# Designing a minibinder against PDRG1

Target, PDRG1 from Flustrina (possibly one domain of the protein): MSFDTNKLLEQLTAVEYAAQDLLEERQSIVALDRTRNHTREARTALKHIVSDRESLANHGSKTWMCFGNTFIKMKNDTALELLNESHLKLDREIEKSRNGLRDKLNNVRELEGNSHAAGFNLKALSPDEQKALNRLL

Starting binder, 73 residues: NDPNSMRVVPEKEVAKVERKARKLLRKYGVPQTEKYVDALVALIFQVESSGELTDDDDILDEAMERFIELYLN

The predicted pose of the binder on its target:
């Protein structure tokens, strides 16, 4: 039974690149979700400051915000608007990335199917990797 | 260092730095107006966040030097 090593290496390489691309997208979504959680926490903290505590009345309607390495004292309403806009932008980015994740999964499944038709039956993902991916779909 | 990263500076940290800023202004005989206190607080945070200086007194000295240059010259 003759075996084309070059064809196997081509298909293995394609499956491996597709799997890597898929797992990188997963990690991007995890990072975006962490940022969205931090934005939500910041919004909650700001709403707590704005709510009626007697000591906050003496510190006015402004709060210190940090953007990267820049520190700005800004009106609470402005800070809330920025936090809400950031949260909505992250929601949209996460949904876009989840759609991209589904597309990349479809590509991986296609390449696995091609390898099966060629008789190699290659698998892109370990069971643990598939489980981690499923939590985001 | 992500410019899209936004967070509220905790009130305890602001209070600590504001106390340091007011002590500096008093030491140098500068009025403790809201403008001056806020400006010096921002400079202290910026110098601290850069990570170039770790000693608290060095951070305060650098922040005050920048404050004098920007607001008192």
């Amino acid at each position: 039974m003759s075996f084309d090593t070059n064809k196997l290496l081509e298909q293995l390489t394609a499956v491996e690149y597709a799997a890597q691309d898929l797992l990188e997208e997963r990690q991007s979504i995890v990072a975006l979700d962490r940022t969205r959680n931090h934005t939500r926490e910041a919004r909650t903290a700001l709403k707590h400051i704005v709510s009626d505590r007697e000591s906050l009345a003496n510190h006015g309607s402004k709060t210190w915000m940090c953007f990267g390495n820049t520190f700005i004292k800004m009106k609470n309403d402005t800070a809330l608007e920025l936090l809400n806009e950031s949260h909505l932008k992250l929601d949209r980015e996460i949904e876009k990335s989840r759609n991209g994740l589904r597309d990349k999964l479809n590509n991986v499944r296609e390449l696995e199917g091609n390898s099966h038709a060629a008789g190699f039956n290659l698998k892109a993902l370990s069971p643990d990797e598939q489980k981690a991916l499923n939590r985001l779909l | 260092n992500d410019p899209n990263s936004m967070r509220v500076v905790p009130e305890k940290e602001v209070a600590k730095v504001e106390r340091k800023a007011r002590k500096l202004l008093r030491k140098y005989g500068v009025p403790q107006t809201e403008k001056y206190v806020d400006a010096l607080v921002a400079l202290i945070f910026q110098v601290e966040s850069s990570g170039e200086l770790t000693d608290d007194d060095d951070i305060l000295d650098e922040a005050m030097e920048r404050f004098i240059e920007l607001y008192l010259n």

The site combines target strands carrying Trp64, Met65, Cys66, Phe67, Phe71 and Lys73, a loop at Gly68 and Asn69, and neighbouring helices. A short binder strand, residues 6 to 8, and its flanking loops make backbone hydrogen bonds to the target's Trp64, Cys66 and Gly68. The binder's second helix covers the target's Trp64 and Phe71, while its Glu34 and Asp38 form salt bridges with the target's Lys73.

All structures and binding effects here are predictions from modelled interfaces, not measurements. Mutations are always in the binder, and each mutant is built on the running best, initially the starting design.

## Mutant 1

Judged against the running best, Asn4 to Gly with Ser5 to Leu confers no change in predicted binding. Asn4 only grazed the target's Ser86, so little is lost. Leu5 keeps the hydrogen bond to the target's Gly68, which runs between backbones and needs no particular side chain.

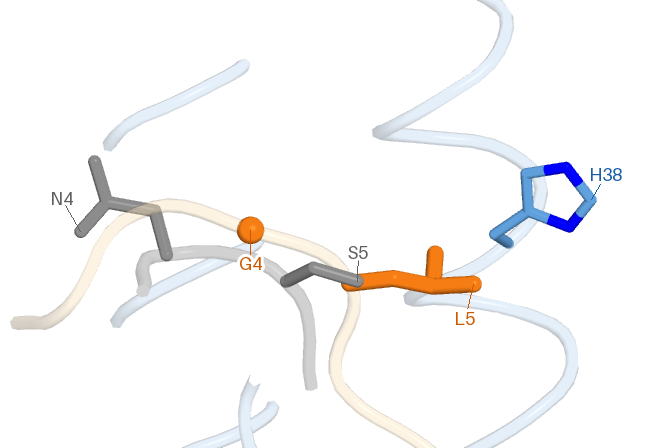
Ser5 to Leu and Asn4 to Gly near target His38, with old side chains gray, new ones orange and target residues blue. In every panel, a dashed line is a polar contact in that particular model; the text counts only contacts that most of the models share.

## Mutant 2

If Asp2 to Asn and Arg7 to Lys are made, the binder is expected to bind about equally well. Asn2 gains a hydrogen bond to the target's Thr35. Lys7 gives up arginine's side-chain contact with the target's Cys66 but preserves the backbone pairing.

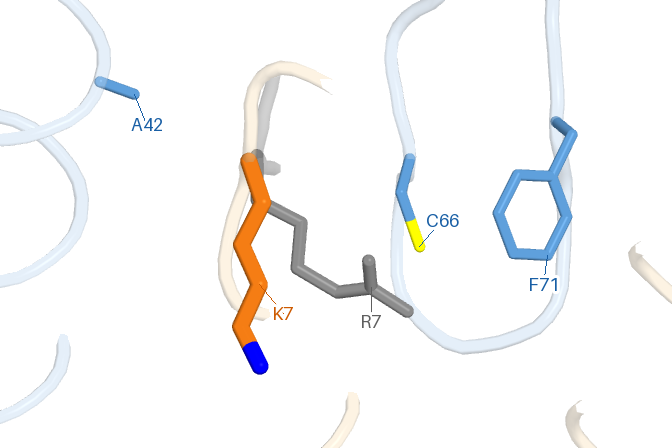
Arg7 to Lys, with target Ala42, Cys66 and Phe71.

## Mutant 3

Bottom line on Glu34 to Lys, Asp38 to Gln and Phe45 to Val: far poorer predicted binding. No reliable bound arrangement emerges, so only the old contacts can guide us. Both acidic partners of the target's Lys73 are gone, one replaced by a like charge, and the ring that lay against the target's Phe71 is removed. Any of these could contribute.

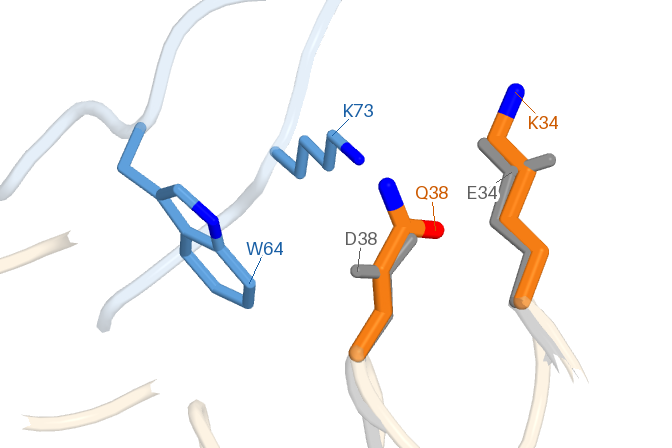
Asp38 to Gln and Glu34 to Lys, laid onto the earlier design's pose, with target Trp64 and Lys73.

## Mutant 4

Against the running best, Asp2 to Leu, Val8 to Met and Asp38 to Glu leave predicted binding about the same. Leu2 finds no lasting partner. Met8 trades the target's Ala42 and Met65 for Leu46 and Thr63. Glu38, still acidic, keeps the contacts with the target's Trp64 and Lys73, although binder Glu34 loses its salt bridge.

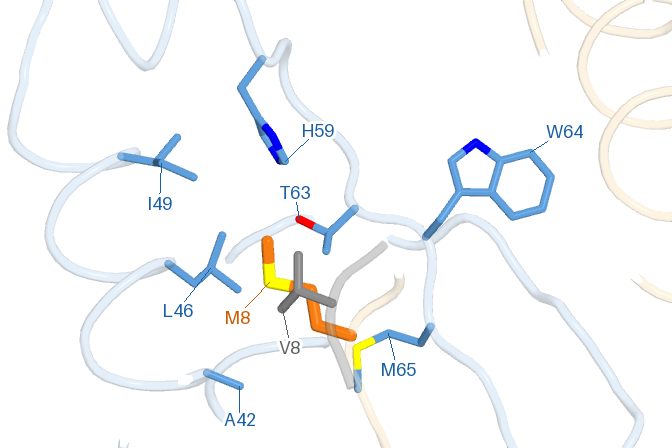
Val8 to Met, with target Ala42, Leu46, Thr63 and Met65.

## Mutant 5

With Val8 to Thr, Val41 to Gly and Ala42 to Leu, the binder is predicted to bind worse. Polar Thr8 retains the target's Met65 but loses its Ala42. Gly41 leaves the target's Trp64, while bulkier Leu42 touches both Trp64 and Phe71. Binder Asp38 also slips off Trp64, and Ser5 loses its backbone bond. Disturbed packing around the tryptophan is a plausible cause, though no mutation is tested alone.

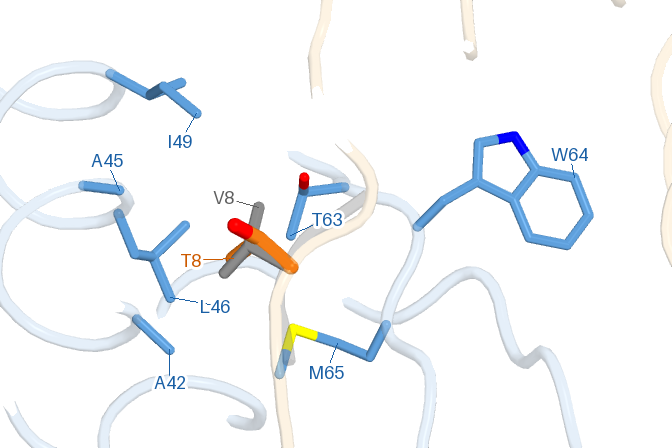
Val8 to Thr, with target Ala42, Leu46 and Met65.

## Mutant 6

Bottom line on Met6 to Val and Val8 to Met: improved predicted binding, making this the running best. Val6 keeps the target's Phe67 and Ser86 but releases Leu82 and Leu83. Met8 reaches the target's Leu46 and Thr63 while holding Met65, and binder Glu11 gains a hydrogen bond to the target's His59.

Valine's branched side chain favors strands, which may help at position 6. Met8 brought no gain in mutant 4, but its companions differed, so the credit stays with the pair.

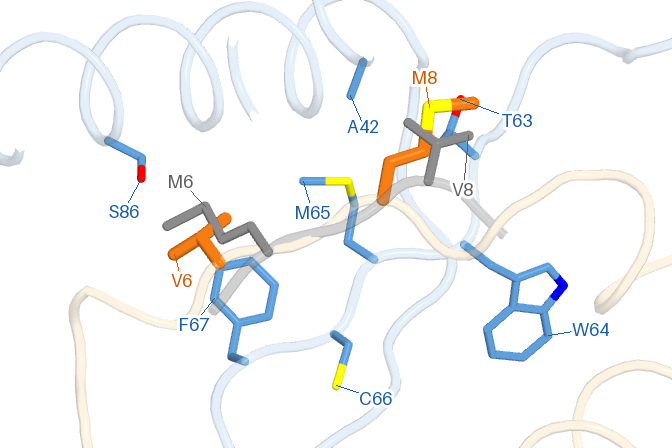
Met6 to Val and Val8 to Met, with target Thr63, Met65, Phe67 and Ser86.

## Mutant 7

Judged against the new running best, Asn4 to Gly with Phe45 to Leu confers no change in modelled binding. Gly4 gives up the hydrogen bond and packing that Asn4 now has with the target's Lys89. Leu45 still meets the target's Phe71, suggesting that this contact does not need an aromatic ring.

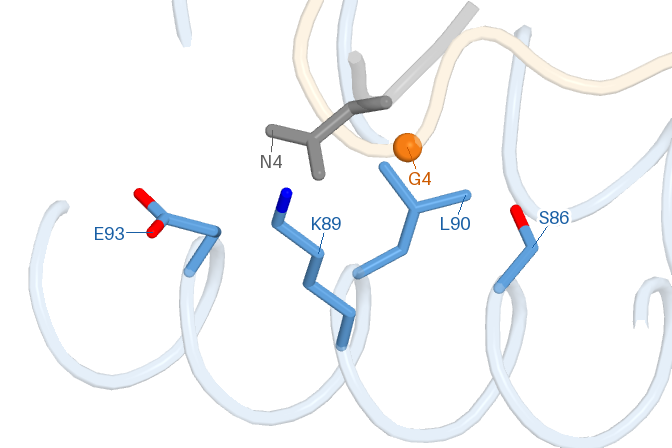
Asn4 to Gly, with target Ser86, Lys89 and Glu93.

## Mutant 8

If Ser5 to Lys, Phe45 to Leu and Ser50 to Glu are made, the binder should bind about equally well in the model. Lys5 maintains the backbone bond to the target's Gly68, and Leu45 again rests on its Phe71. Neither residue at position 50 engages the target consistently.

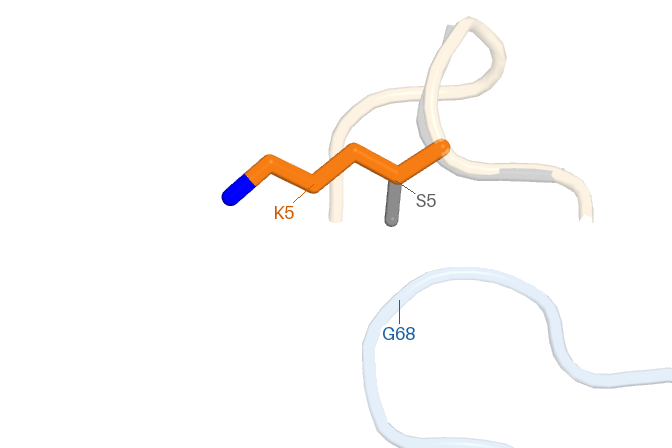
Ser5 to Lys, with target Gly68.

## Mutant 9

Bottom line on Ser5 to Lys and Asp58 to Ala: predicted binding unaffected. Lys5 keeps its backbone bond and adds a contact with the target's Thr35, with no net benefit. Position 58, in the binder's third helix, has no stable target contact before or after.

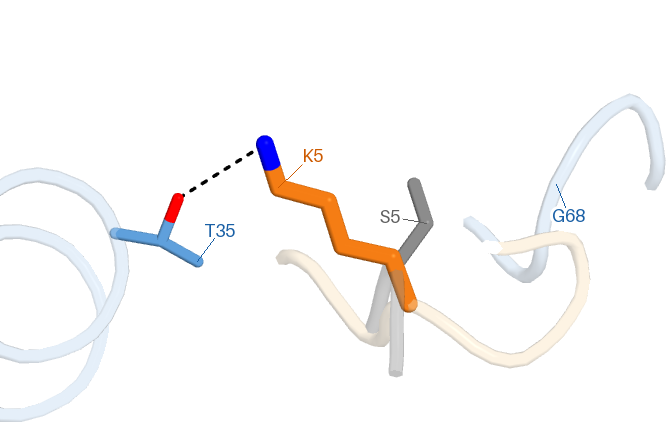
Ser5 to Lys, with target Thr35 and Gly68.

## Mutant 10

Relative to the running best, Met8 to Gln with Ala42 to Glu confers diminished predicted binding. Gln8 hydrogen-bonds to the target's Thr63 and retains Met65, but loses Leu46. Glu42 puts a charge against the target's Trp64. Both bring polar groups into greasy surroundings, where shedding water probably costs more than the new bond repays.

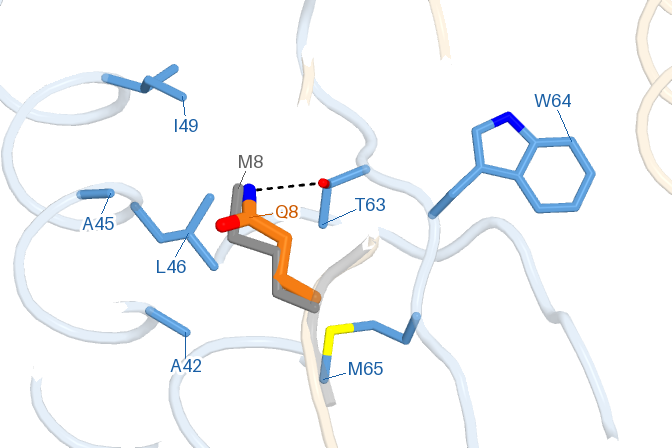
Met8 to Gln, with target Leu46, Thr63 and Met65.

## Mutant 11

With Ser5 to Lys and Glu13 to Arg, the binder is expected to bind about as well as before. This time Lys5 loses the backbone bond and only brushes the target's Cys66 to Gly68. Arg13 skims the target's Phe71, where Glu13 had no regular contact. New packing of binder Val9 on target Met65 and binder Phe45 on target Trp64 may compensate.

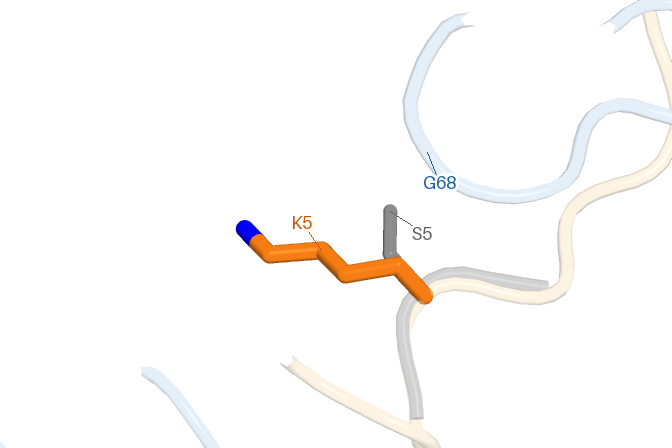
Ser5 to Lys, with target Gly68.

## Mutant 12

Bottom line on Arg7 to Ala and Ala42 to Gly: computed binding essentially unchanged. Even alanine preserves the backbone bond to the target's Cys66. Gly42 nearly loses the target's Trp64, but binder Phe45 now touches that ring. Shrinking position 42 is thus tolerated, whereas both mutants that enlarged it, alongside other changes, fared worse.

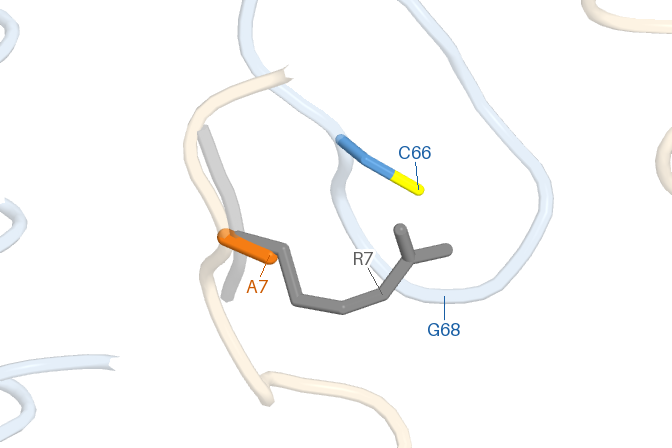
Arg7 to Ala, with target Cys66 and Gly68.

## Mutant 13

Judged against the running best, Asn4 to Gly, Met8 to Val and Ser49 to Asn confer improved predicted binding, and all three are carried forward. Gly4 leaves the target's Lys89 and makes a backbone hydrogen bond to its Thr35. Val8 sits against the target's Ala45, Leu46 and Met65. Asn49 keeps serine's contact with the target's Phe71, and its longer amide side chain adds hydrogen bonds to the target's Asn69 and Gly68 backbone.

Nearby, binder Asp2 forms a salt bridge with target Arg34, Ser5 adds a second bond to target Gly68, and Val6 meets target His38. Gly4 brought no gain in mutants 1 and 7, so Asn49 is an attractive explanation, but it is not isolated.

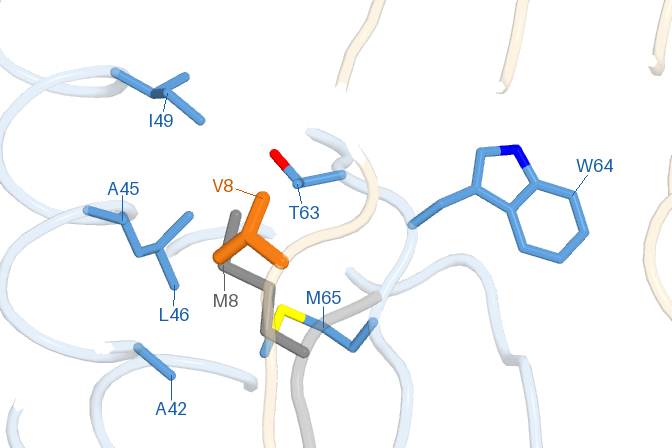
Met8 to Val, with target Ala45, Leu46 and Met65.

## Mutant 14

If Ser5 to Asp, Val6 to Met and Asn49 to Ser are made, the binder is predicted to bind worse. Ser49 loses both hydrogen bonds to the target loop. Asp5, whose side chain cannot normally donate a hydrogen bond, keeps only the backbone link to the target's Gly68. Met6 shifts from the target's His38 and Thr39 toward Leu83 and Ser86, and binder Asp2 and Gly4 lose their partners. Much of the newly gained polar network is undone, which likely explains the decline.

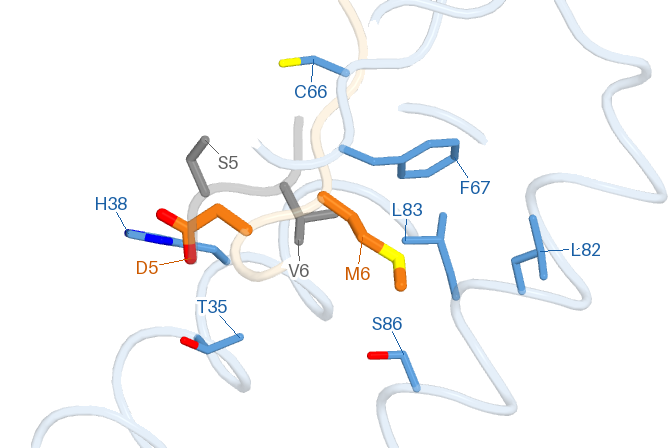
Val6 to Met and Ser5 to Asp, with target His38, Phe67, Leu83 and Ser86.

## Mutant 15

Bottom line on Gly4 to Arg, Arg7 to Leu and Asp38 to Asn: much poorer predicted binding. Arg4 swaps the bond to the target's Thr35 for a salt bridge with its Glu93, while binder Asp2, Ser5 and Val6 each lose a contact. Leu7 keeps its backbone pairing. Neutral Asn38 stays on the target's Trp64 but loses Lys73. As in mutant 3, a large drop accompanies loss of the charge at position 38, although the rearranged N-terminus may also matter.

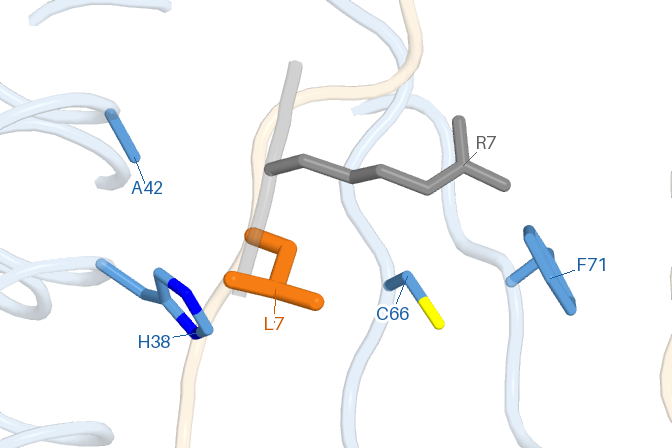
Arg7 to Leu, with target His38, Cys66 and Phe71.

## Mutant 16

Against the running best, Val6 to His with Val9 to Phe confers greatly diminished predicted binding. His6 leaves the target's His38, reaches Leu83 and hydrogen-bonds to Ser86. Phe9 keeps valine's contacts and adds the target's Cys66. These gains do not explain the drop. Perhaps the two rings crowd the strand, since binder Gly4 and Ser5 each lose a hydrogen bond and Val8 loses the target's Ala45.

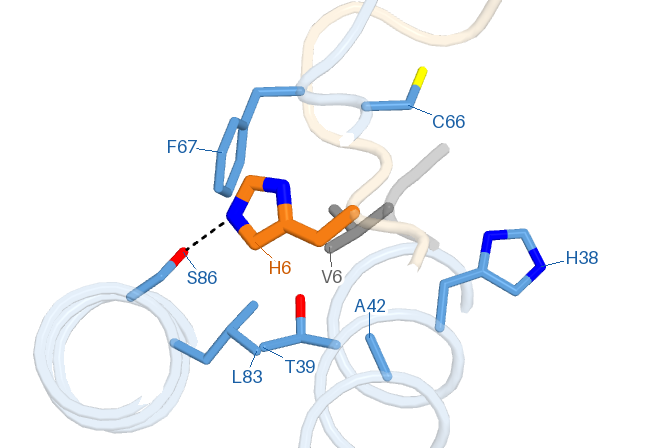
Val6 to His, with target His38, Phe67, Leu83 and Ser86.

## Mutant 17

With Phe45 to Met and Leu70 to Val, the binder is expected to bind about equally well. Flexible, hydrophobic Met45 keeps the target's Phe71 and also reaches Trp64, while binder Gln46 gains a bond to the target's Asn69 backbone. Position 70 has no persistent target contact either way.

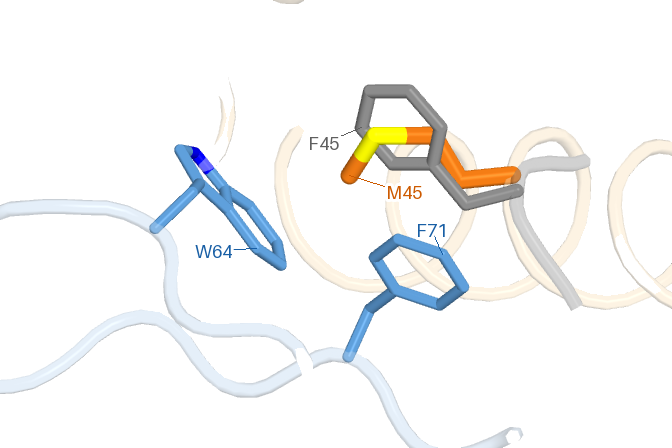
Phe45 to Met, with target Trp64 and Phe71.

## Mutant 18

Bottom line on Glu11 to Gln and Glu34 to Asp: predicted binding unaffected. Glu11 has no firm contact in the running best, and Gln11 only grazes the target's His59. The shorter Asp34 loses the salt bridge to the target's Lys73, suggesting that this bridge is dispensable while binder Asp38 remains.

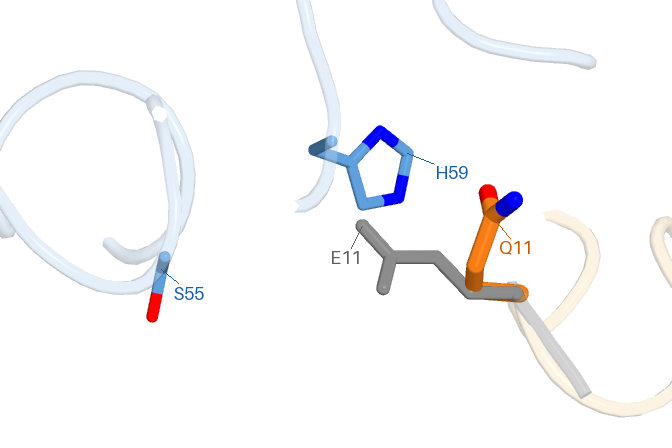
Glu11 to Gln, with target Ser55 and His59.

## The resulting design

The best design overall is mutant 13: NDPGSVRVVPEKEVAKVERKARKLLRKYGVPQTEKYVDALVALIFQVENSGELTDDDDILDEAMERFIELYLN

It differs from the start by Asn4 to Gly, Met6 to Val and Ser49 to Asn. It is predicted to bind better, and its interface is modelled with confidence.

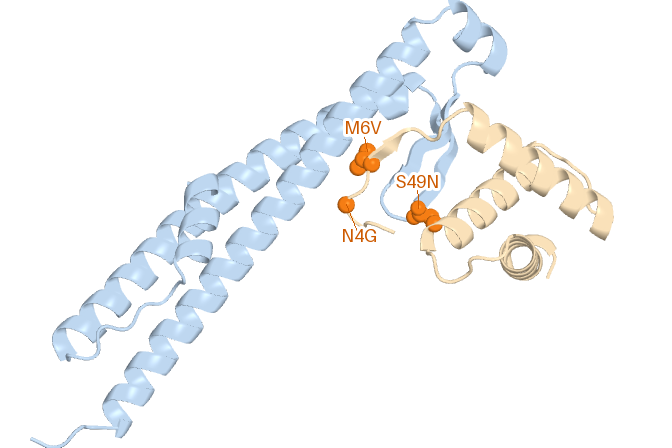
The final complex, with the target pale blue, the binder pale orange and side chains that differ from the start as orange spheres.

## What this target wants

The predictions favor a binder strand paired with the target's exposed strand edge, with binder positions 5, 7 and 9 bonding to target Gly68, Cys66 and Trp64. Position 7 accepts lysine or alanine as well as arginine. Positions 6 and 9 do best with compact valines, and position 8 with valine or methionine against the target's Leu46 and Met65. In the best design, Asp2, Gly4 and Ser5 add polar links to the target's Arg34, Thr35 and Gly68.

On the binder's second helix, the predictions favor an acid at 38 for the target's Lys73, with the bridge from 34 optional. Around the target's Trp64 and Phe71, they favor valine at 41, a small residue at 42, and phenylalanine, leucine or methionine at 45. Asparagine at 49 suits the target's Gly68 and Asn69 loop.

The changes to avoid, each seen only in combination with others, are neutralizing position 38, placing rings at 6 and 9, making 8 polar, stripping the side chain from 41 and enlarging 42.